# Side-chain swaps in an antibody Fv against an anti-sigma factor antagonist

The surface covered by the binder, on a bacterial anti-sigma factor antagonist, was formed by helices and adjoining loops and mixed hydrophobic, polar and charged side chains. All structures and binding outcomes here were computed, and none was measured experimentally.

Target sequence: MEIITREQNSLQIISLKGRLDASTAPQLQTNFEGNIVLGNRFFILNCQGVDYVSSGGLRVLLIMTKKVRALAGGLVLSNLHPFVEDLLTMAGFNKVIPTVASEEEAINLLTKGETK

Starting Fv: VH: DVQLQESGPSLVKPSQTLSLTCSVTGDSISREFLSWIRKFPGNRLEYMGFVSPSGSTIYNPSLKSRISITRDTSKNQYYLDLNSVTTEDTATYYCANFLLDYWGQGTLVTVSA VL: DIVLTQSPATLSVTPGNSVSLSCRASQSISNGLHWYQQKSHESPRLLIKYASQSVSGIPSRFSGSGSGTDFTLSINSVETEDFGMYFCQQDYNILLTFGGGTKLEIK

Structure prediction before any mutation:
Amino acid sequence: MEIITREQNSLQIISLKGRLDASTAPQLQTNFEGNIVLGNRFFILNCQGVDYVSSGGLRVLLIMTKKVRALAGGLVLSNLHPFVEDLLTMAGFNKVIPTVASEEEAINLLTKGETK
Amino acid sequence: DVQLQESGPSLVKPSQTLSLTCSVTGDSISREFLSWIRKFPGNRLEYMGFVSPSGSTIYNPSLKSRISITRDTSKNQYYLDLNSVTTEDTATYYCANFLLDYWGQGTLVTVSA
Amino acid sequence: DIVLTQSPATLSVTPGNSVSLSCRASQSISNGLHWYQQKSHESPRLLIKYASQSVSGIPSRFSGSGSGTDFTLSINSVETEDFGMYFCQQDYNILLTFGGGTKLEIK
Repeated sequence: MEIITREQNSLQIISLKGRLDASTAPQLQTNFEGNIVLGNRFFILNCQGVDYVSSGGLRVLLIMTKKVRALAGGLVLSNLHPFVEDLLTMAGFNKVIPTVASEEEAINLLTKGETK
Repeated sequence: DVQLQESGPSLVKPSQTLSLTCSVTGDSISREFLSWIRKFPGNRLEYMGFVSPSGSTIYNPSLKSRISITRDTSKNQYYLDLNSVTTEDTATYYCANFLLDYWGQGTLVTVSA
Repeated sequence: DIVLTQSPATLSVTPGNSVSLSCRASQSISNGLHWYQQKSHESPRLLIKYASQSVSGIPSRFSGSGSGTDFTLSINSVETEDFGMYFCQQDYNILLTFGGGTKLEIK
């Protein structure tokens, strides 16, 4: 799995390519924890390149969500394939992690409280 | 810290519904997932399914439509109902978190006439 | 369904010796395999996650290796507190499955 991280407006945008499963979940978690140590608390997971999520992948998403919540941060998923979005909805993650159609929408969601 | 405790009858007759409660202390369940697992007398473990914070469920297909996992956030409890039980449903039943890194103590349920 | 086959079913060992427990998956599960210990009258305890990753609070004598279909739990210098059941568990699919277990007992 490829993980590409960039910063925009103090948001960490993590672009994933491949499967989010047991083989790749530790890499994502390590990247996330390193960002937490650096003081980052707002994250976008761009899932345009994600074609599968396993139970192991869901476990990492839950760990990340609970951690950012505990730090008063935020985590948003963007660009989900319809199959992956249906899986997340069926597993009940749609009420735990905000999902939006695009990175732009995710940026707006996470920065909305900082404008005005 | 969070604690999970299973409770319910230890003996159920065949064809009846097995009903168990998982009581949670130390945190609210409103944003939590919960799994049910059982261990048969021969030490075989079976994952039964989970319930999400929204009430959505995913069940083991082997249990088909016999299983129901629900919750009551006002009581901070989860429930397992298993319909039409047989002696093959005799097992120790556990509730556990979604990550399966934290389990209740388990409760033995015997199904016999 | 992903079937996990554990071997041996029973392993007798003298404390101080080292042992290896096997888990084989019916298909590749990458490193989506976890190891649990269950002692008598206790609930399962997570020992190793993702085939080889340590878990906080678990003695370093426990280690895991493997990927794909073949996985090993190693216990270096077994202690009397280590006797009990050991299970592998996969989370590659949404439906989680467990191995049949290996009983570790005193020789």

The prefixes H: and L: mark the binder's heavy and light chains, each numbered sequentially rather than by an antibody scheme; unprefixed residues belong to the target. Each candidate was built on, and compared with, the parent sequence, meaning the best design up to that point.

## Candidate 1

Swapped into the parent sequence, H:Ser52→Gly and L:Ser30→Arg impaired predicted binding. The serines had rested against Gly92 and Ser23, respectively. The candidate had no reliably modelled placement, so neither swap could be singled out.

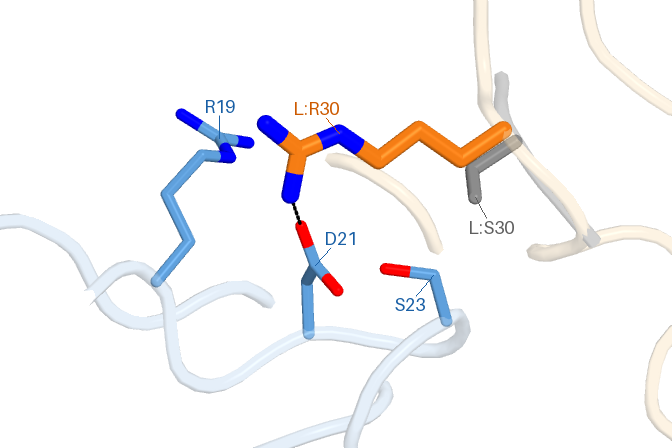
L:Ser30→Arg near Arg19, Asp21 and Ser23, with the old side chain gray, the new one orange and target residues blue. Dashes in these pictures mark polar contacts in a single prediction; only those that persist from model to model count as bonds in the text.

## Candidate 2

When L:Tyr92→Arg was compared with the parent sequence, the predicted advantage lay with the parent. The tyrosine had hydrogen-bonded to Arg19. The new complex could not be modelled with confidence, but repulsion between the arginines was a plausible cause.

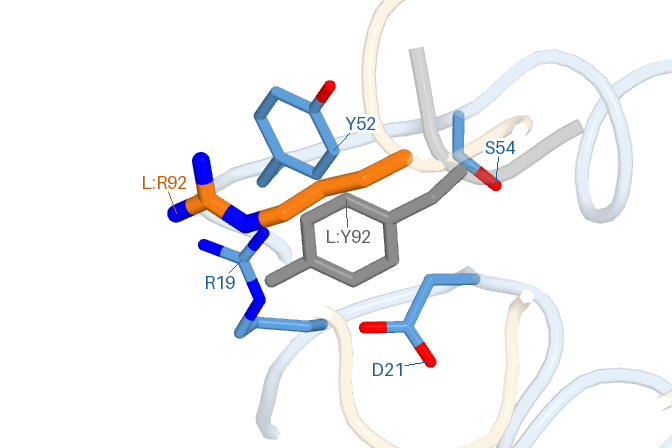
L:Tyr92→Arg near Arg19, Asp21, Tyr52 and Ser54.

## Candidate 3

Introducing H:Ser56→Asn and L:Gln89→Glu was predicted to improve binding greatly. Where serine had only grazed the target, the longer asparagine hydrogen-bonded to the Thr89 backbone and lay against Ala91 and Gly92. The glutamine had made no stable contact, whereas L:Glu89 formed a salt bridge with Arg59. Either gain could have been responsible, and both swaps were carried forward.

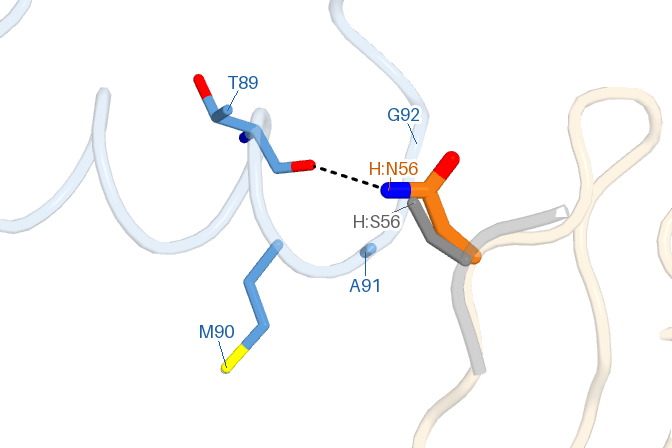
H:Ser56→Asn beside Thr89, Met90, Ala91 and Gly92.

## Candidate 4

Together, H:Leu99→Asn, L:Asn31→Ser and L:Asn93→Ser boosted predicted binding. H:Asn99 exchanged leucine's hydrophobic contacts with Leu62 and Ile63 for a hydrogen bond to the Arg59 backbone. L:Ser31 bonded to the backbone of Ala22, which asparagine had merely brushed, while L:Ser93 lost a main-chain bond to Ser55. The new bonds may have outweighed the losses, and all three swaps entered the parent sequence.

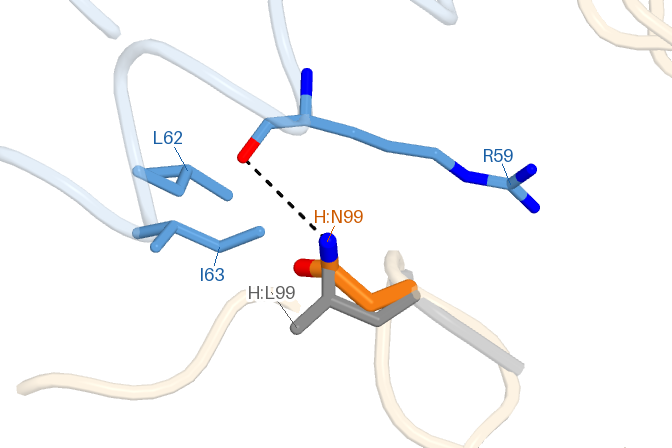
H:Leu99→Asn beside Arg59, Leu62 and Ile63.

## Candidate 5

Between H:Phe33→Tyr and the parent sequence, computed binding favored the parent. The ring still met Leu62, Phe93 and Val96, and tyrosine added hydrogen bonds to the backbone from Ala91 to Phe93, but H:Pro53 lost contact with Val96. Burying a hydroxyl in this hydrophobic patch may have cost more than its bonds returned.

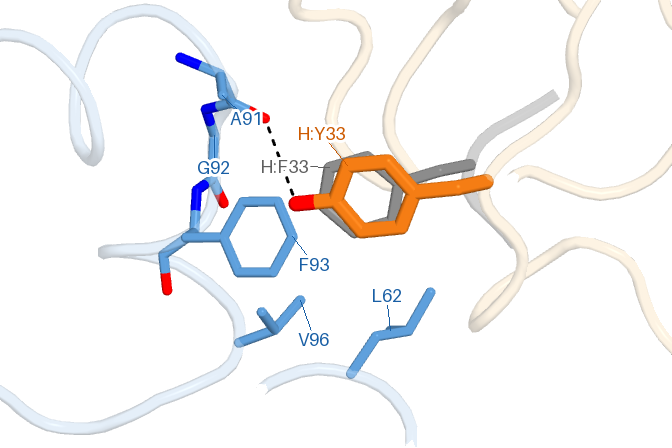
H:Phe33→Tyr among Leu62, Ala91, Gly92, Phe93 and Val96.

## Candidate 6

With H:Asn99→Asp, H:Leu100→Thr and L:Ser93→Tyr introduced, binding was expected to weaken sharply. Aspartate lost the bond to the Arg59 backbone, presumably because it lacked the amide's hydrogen donor, and formed no salt bridge with Arg59 or Lys66. The other two positions remained marginal contacts, though their swaps could not be cleared. H:Asn56 also lost its hold on Met90 and Ala91.

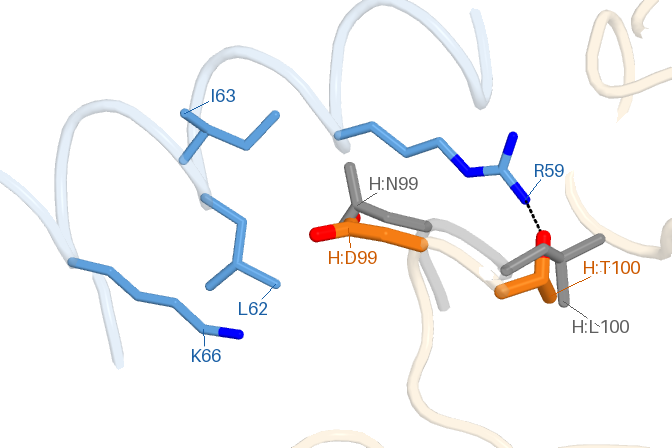
H:Asn99→Asp and H:Leu100→Thr near Arg59, Leu62, Ile63 and Lys66.

## Candidate 7

Placed in the parent sequence, H:Phe33→Ile and L:Tyr50→Met reduced modelled binding. Isoleucine kept Leu62, Phe93 and Val96 but did not reach Gly92. Methionine kept Pro26 but released Ala22, and the bond from L:Ser31 to Ala22 disappeared too. Either aromatic ring may have fitted its surface better than its aliphatic replacement.

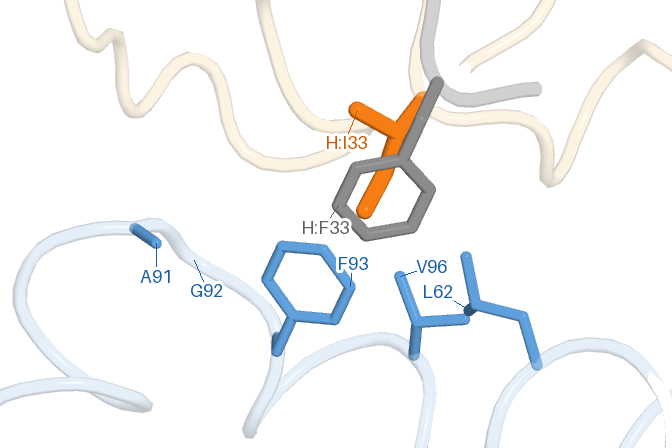
H:Phe33→Ile among Leu62, Ala91, Gly92, Phe93 and Val96.

## Candidate 8

Set against the parent sequence, H:Leu100→Pro with L:Ile94→Leu was at a large predicted disadvantage. Leucine retained Leu87 but left Ser54, and its backbone bond moved from Ser55 to Tyr52. Proline, like its predecessor, scarcely reached Arg59, yet the bonds from H:Phe98 and H:Asn99 to that arginine were lost or rearranged. Its constrained backbone may have distorted CDR-H3.

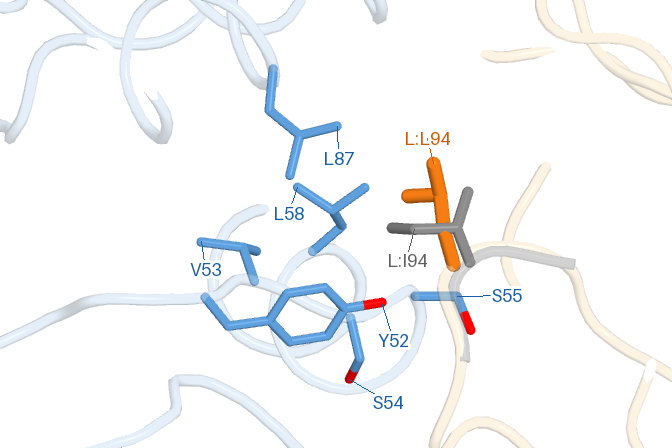
L:Ile94→Leu near Tyr52, Ser54, Ser55 and Leu87.

## Candidate 9

Once H:Ile58→Arg and L:Ser31→Arg were introduced, predicted binding weakened. Isoleucine's packing against Met90 and Ala91 gave way to a glancing contact with Leu87, and L:Arg31 lacked serine's bond to Ala22. H:Asn56 also let go of the Thr89 backbone. Long, charged side chains seemed poorly suited to one or both sites.

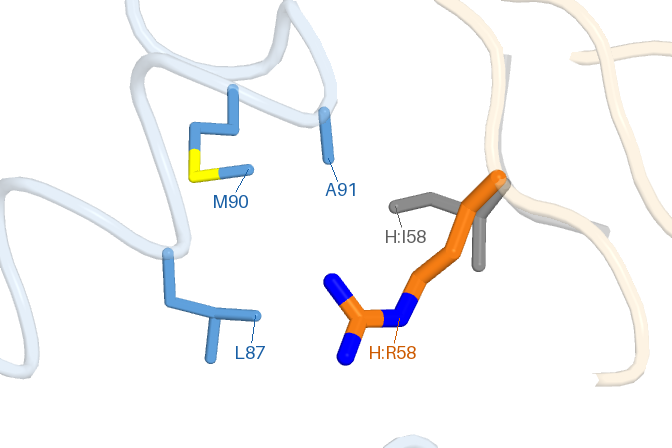
H:Ile58→Arg near Leu87, Met90 and Ala91.

## Candidate 10

The swaps H:Pro53→Arg and L:Asp91→Gly impaired computed binding. Proline had rested on Val96, whereas arginine found no lasting partner. Glycine preserved the backbone bonds to Ser54 and Gly56 but gave up aspartate's packing and its salt bridge with Arg59. A new salt bridge between H:Asp27 and Lys66 apparently did not compensate.

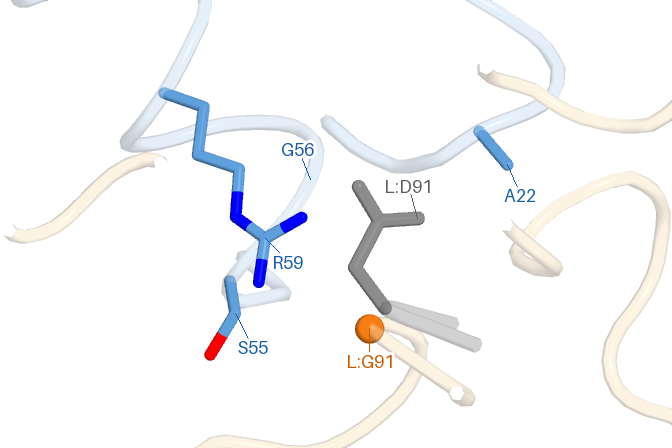
L:Asp91→Gly near Ala22, Ser55, Gly56 and Arg59.

## Candidate 11

For H:Ser54→Gln with H:Phe98→Trp, the predicted comparison went heavily to the parent sequence. Serine had touched Lys95, and phenylalanine had nestled among Ser55, Leu58, Arg59 and Leu62. Tryptophan may have been too bulky there, but without a trustworthy model of the complex this remained conjecture.

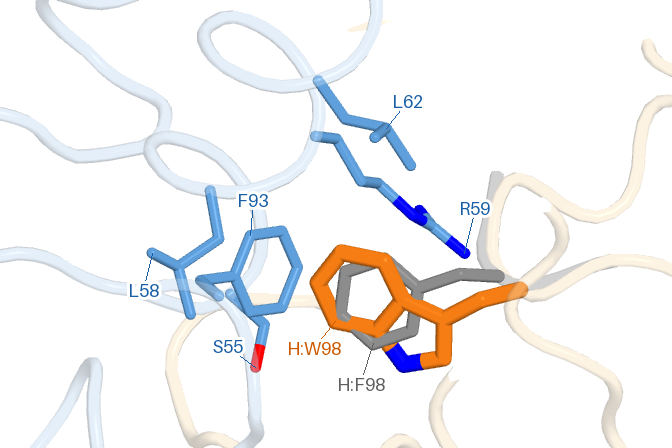
H:Phe98→Trp near Ser55, Leu58, Arg59, Leu62 and Phe93.

## Candidate 12

With L:Tyr92→Glu in the binder, binding was predicted to improve. In this parent the tyrosine only skimmed the target. Glutamate formed a salt bridge with Arg19 and a backbone bond to Tyr52, despite lying against the like-charged Asp21, and H:Phe98 gained contact with Phe93. Given the opposite result with arginine, the site appeared to prefer negative charge. The swap was carried forward.

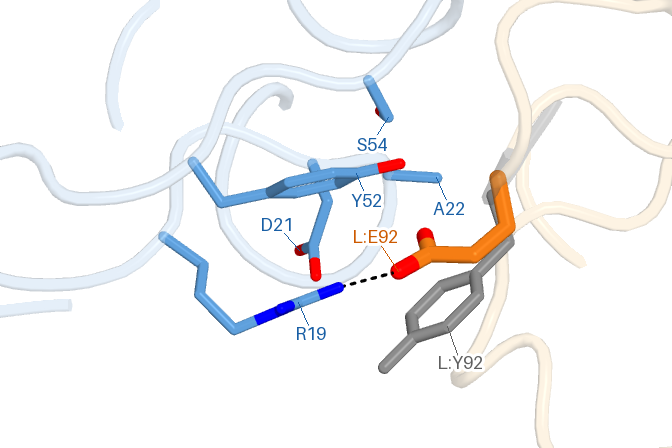
L:Tyr92→Glu near Arg19, Asp21, Tyr52 and Ser54.

## Candidate 13

Swapped in together, H:Glu32→Gly, L:Ser31→Arg and L:Tyr50→Met lowered predicted binding. Glycine removed the salt bridge to Lys66, and arginine traded the Ala22 backbone bond for contact with Ser23. Methionine this time retained both Ala22 and Pro26, so the lost polar interactions were the likelier cause.

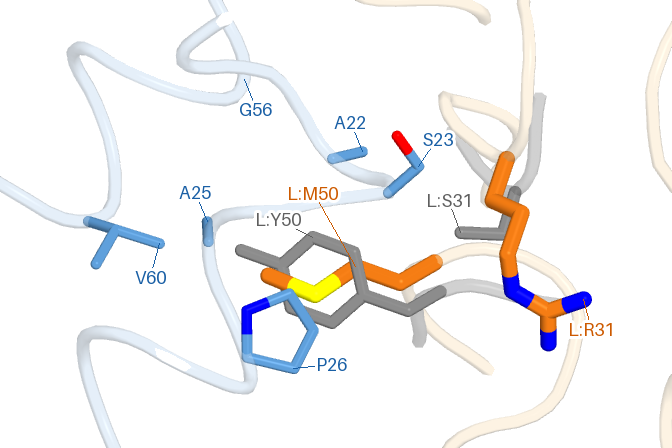
L:Tyr50→Met and L:Ser31→Arg near Ala22, Ser23, Ala25 and Pro26.

## Candidate 14

Between L:Ser30→Asp and the parent sequence, predicted binding was roughly a tie. Aspartate gave up serine's contact with Ser23 and approached the like-charged Asp21, while L:Glu92 lost its salt bridge with Arg19. The contacts did not explain why this cost so little. The parent was retained.

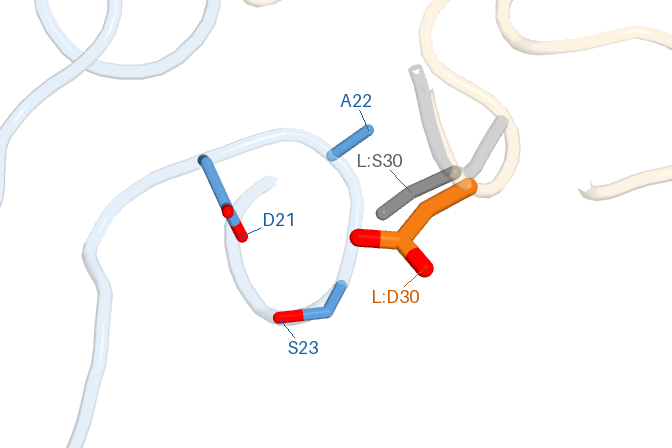
L:Ser30→Asp beside Asp21, Ala22 and Ser23.

## Candidate 15

When H:Ser54→Arg, H:Thr57→Val and H:Phe98→Leu were introduced, modelled binding weakened. Arginine still touched Lys95, and valine, like threonine, hardly reached Met90. Leucine kept Leu62 and Phe93 but lost the ring's packing against Ser55, Leu58 and Arg59. Underfilling this site may have contributed, as may the loss of the bonds from H:Asn56 to Met90 and H:Asn99 to Arg59.

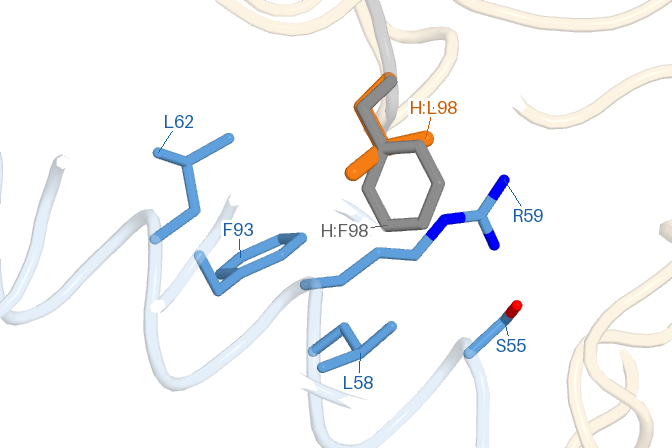
H:Phe98→Leu near Ser55, Leu58, Arg59, Leu62 and Phe93.

## The final design and the target's preferences

Candidate 12 was the best design overall, with a confidently modelled interface and far better predicted binding than the start. It carried H:Ser56→Asn, H:Leu99→Asn, L:Asn31→Ser, L:Gln89→Glu, L:Tyr92→Glu and L:Asn93→Ser.

Final Fv: VH: DVQLQESGPSLVKPSQTLSLTCSVTGDSISREFLSWIRKFPGNRLEYMGFVSPSGNTIYNPSLKSRISITRDTSKNQYYLDLNSVTTEDTATYYCANFNLDYWGQGTLVTVSA VL: DIVLTQSPATLSVTPGNSVSLSCRASQSISSGLHWYQQKSHESPRLLIKYASQSVSGIPSRFSGSGSGTDFTLSINSVETEDFGMYFCEQDESILLTFGGGTKLEIK

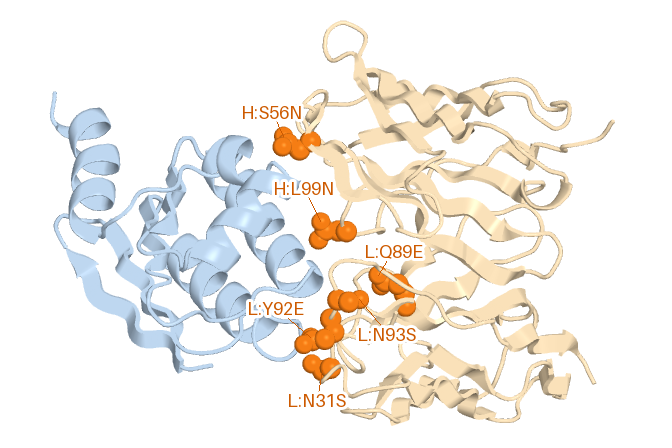
The final complex, with the target pale blue, the binder pale orange and side chains differing from the start shown as orange spheres.

The predictions favored acidic side chains facing the target's basic ones: L:Glu89 and L:Asp91 at Arg59, L:Glu92 at Arg19, and H:Glu32 at Lys66. They favored small, neutral hydrogen-bonding residues beside exposed backbone: H:Asn56 at Thr89 and Met90, H:Asn99 at Arg59, and L:Ser31 at Ala22. The hydrophobic surface around Leu62, Phe93 and Val96 was best served by H:Phe33 and H:Phe98, with H:Ile58 covering Met90 and Ala91. Most of these preferences were inferred from combined swaps; only L:92, H:33 and the tolerant L:30 were varied alone.

The predictions argued against a hydroxyl on the H:33 ring and arginine at L:92. Less directly, they disfavored arginine at the other positions tried, resizing H:Phe98, aspartate at H:99, proline at H:100, and removing the acids that faced Arg59 and Lys66.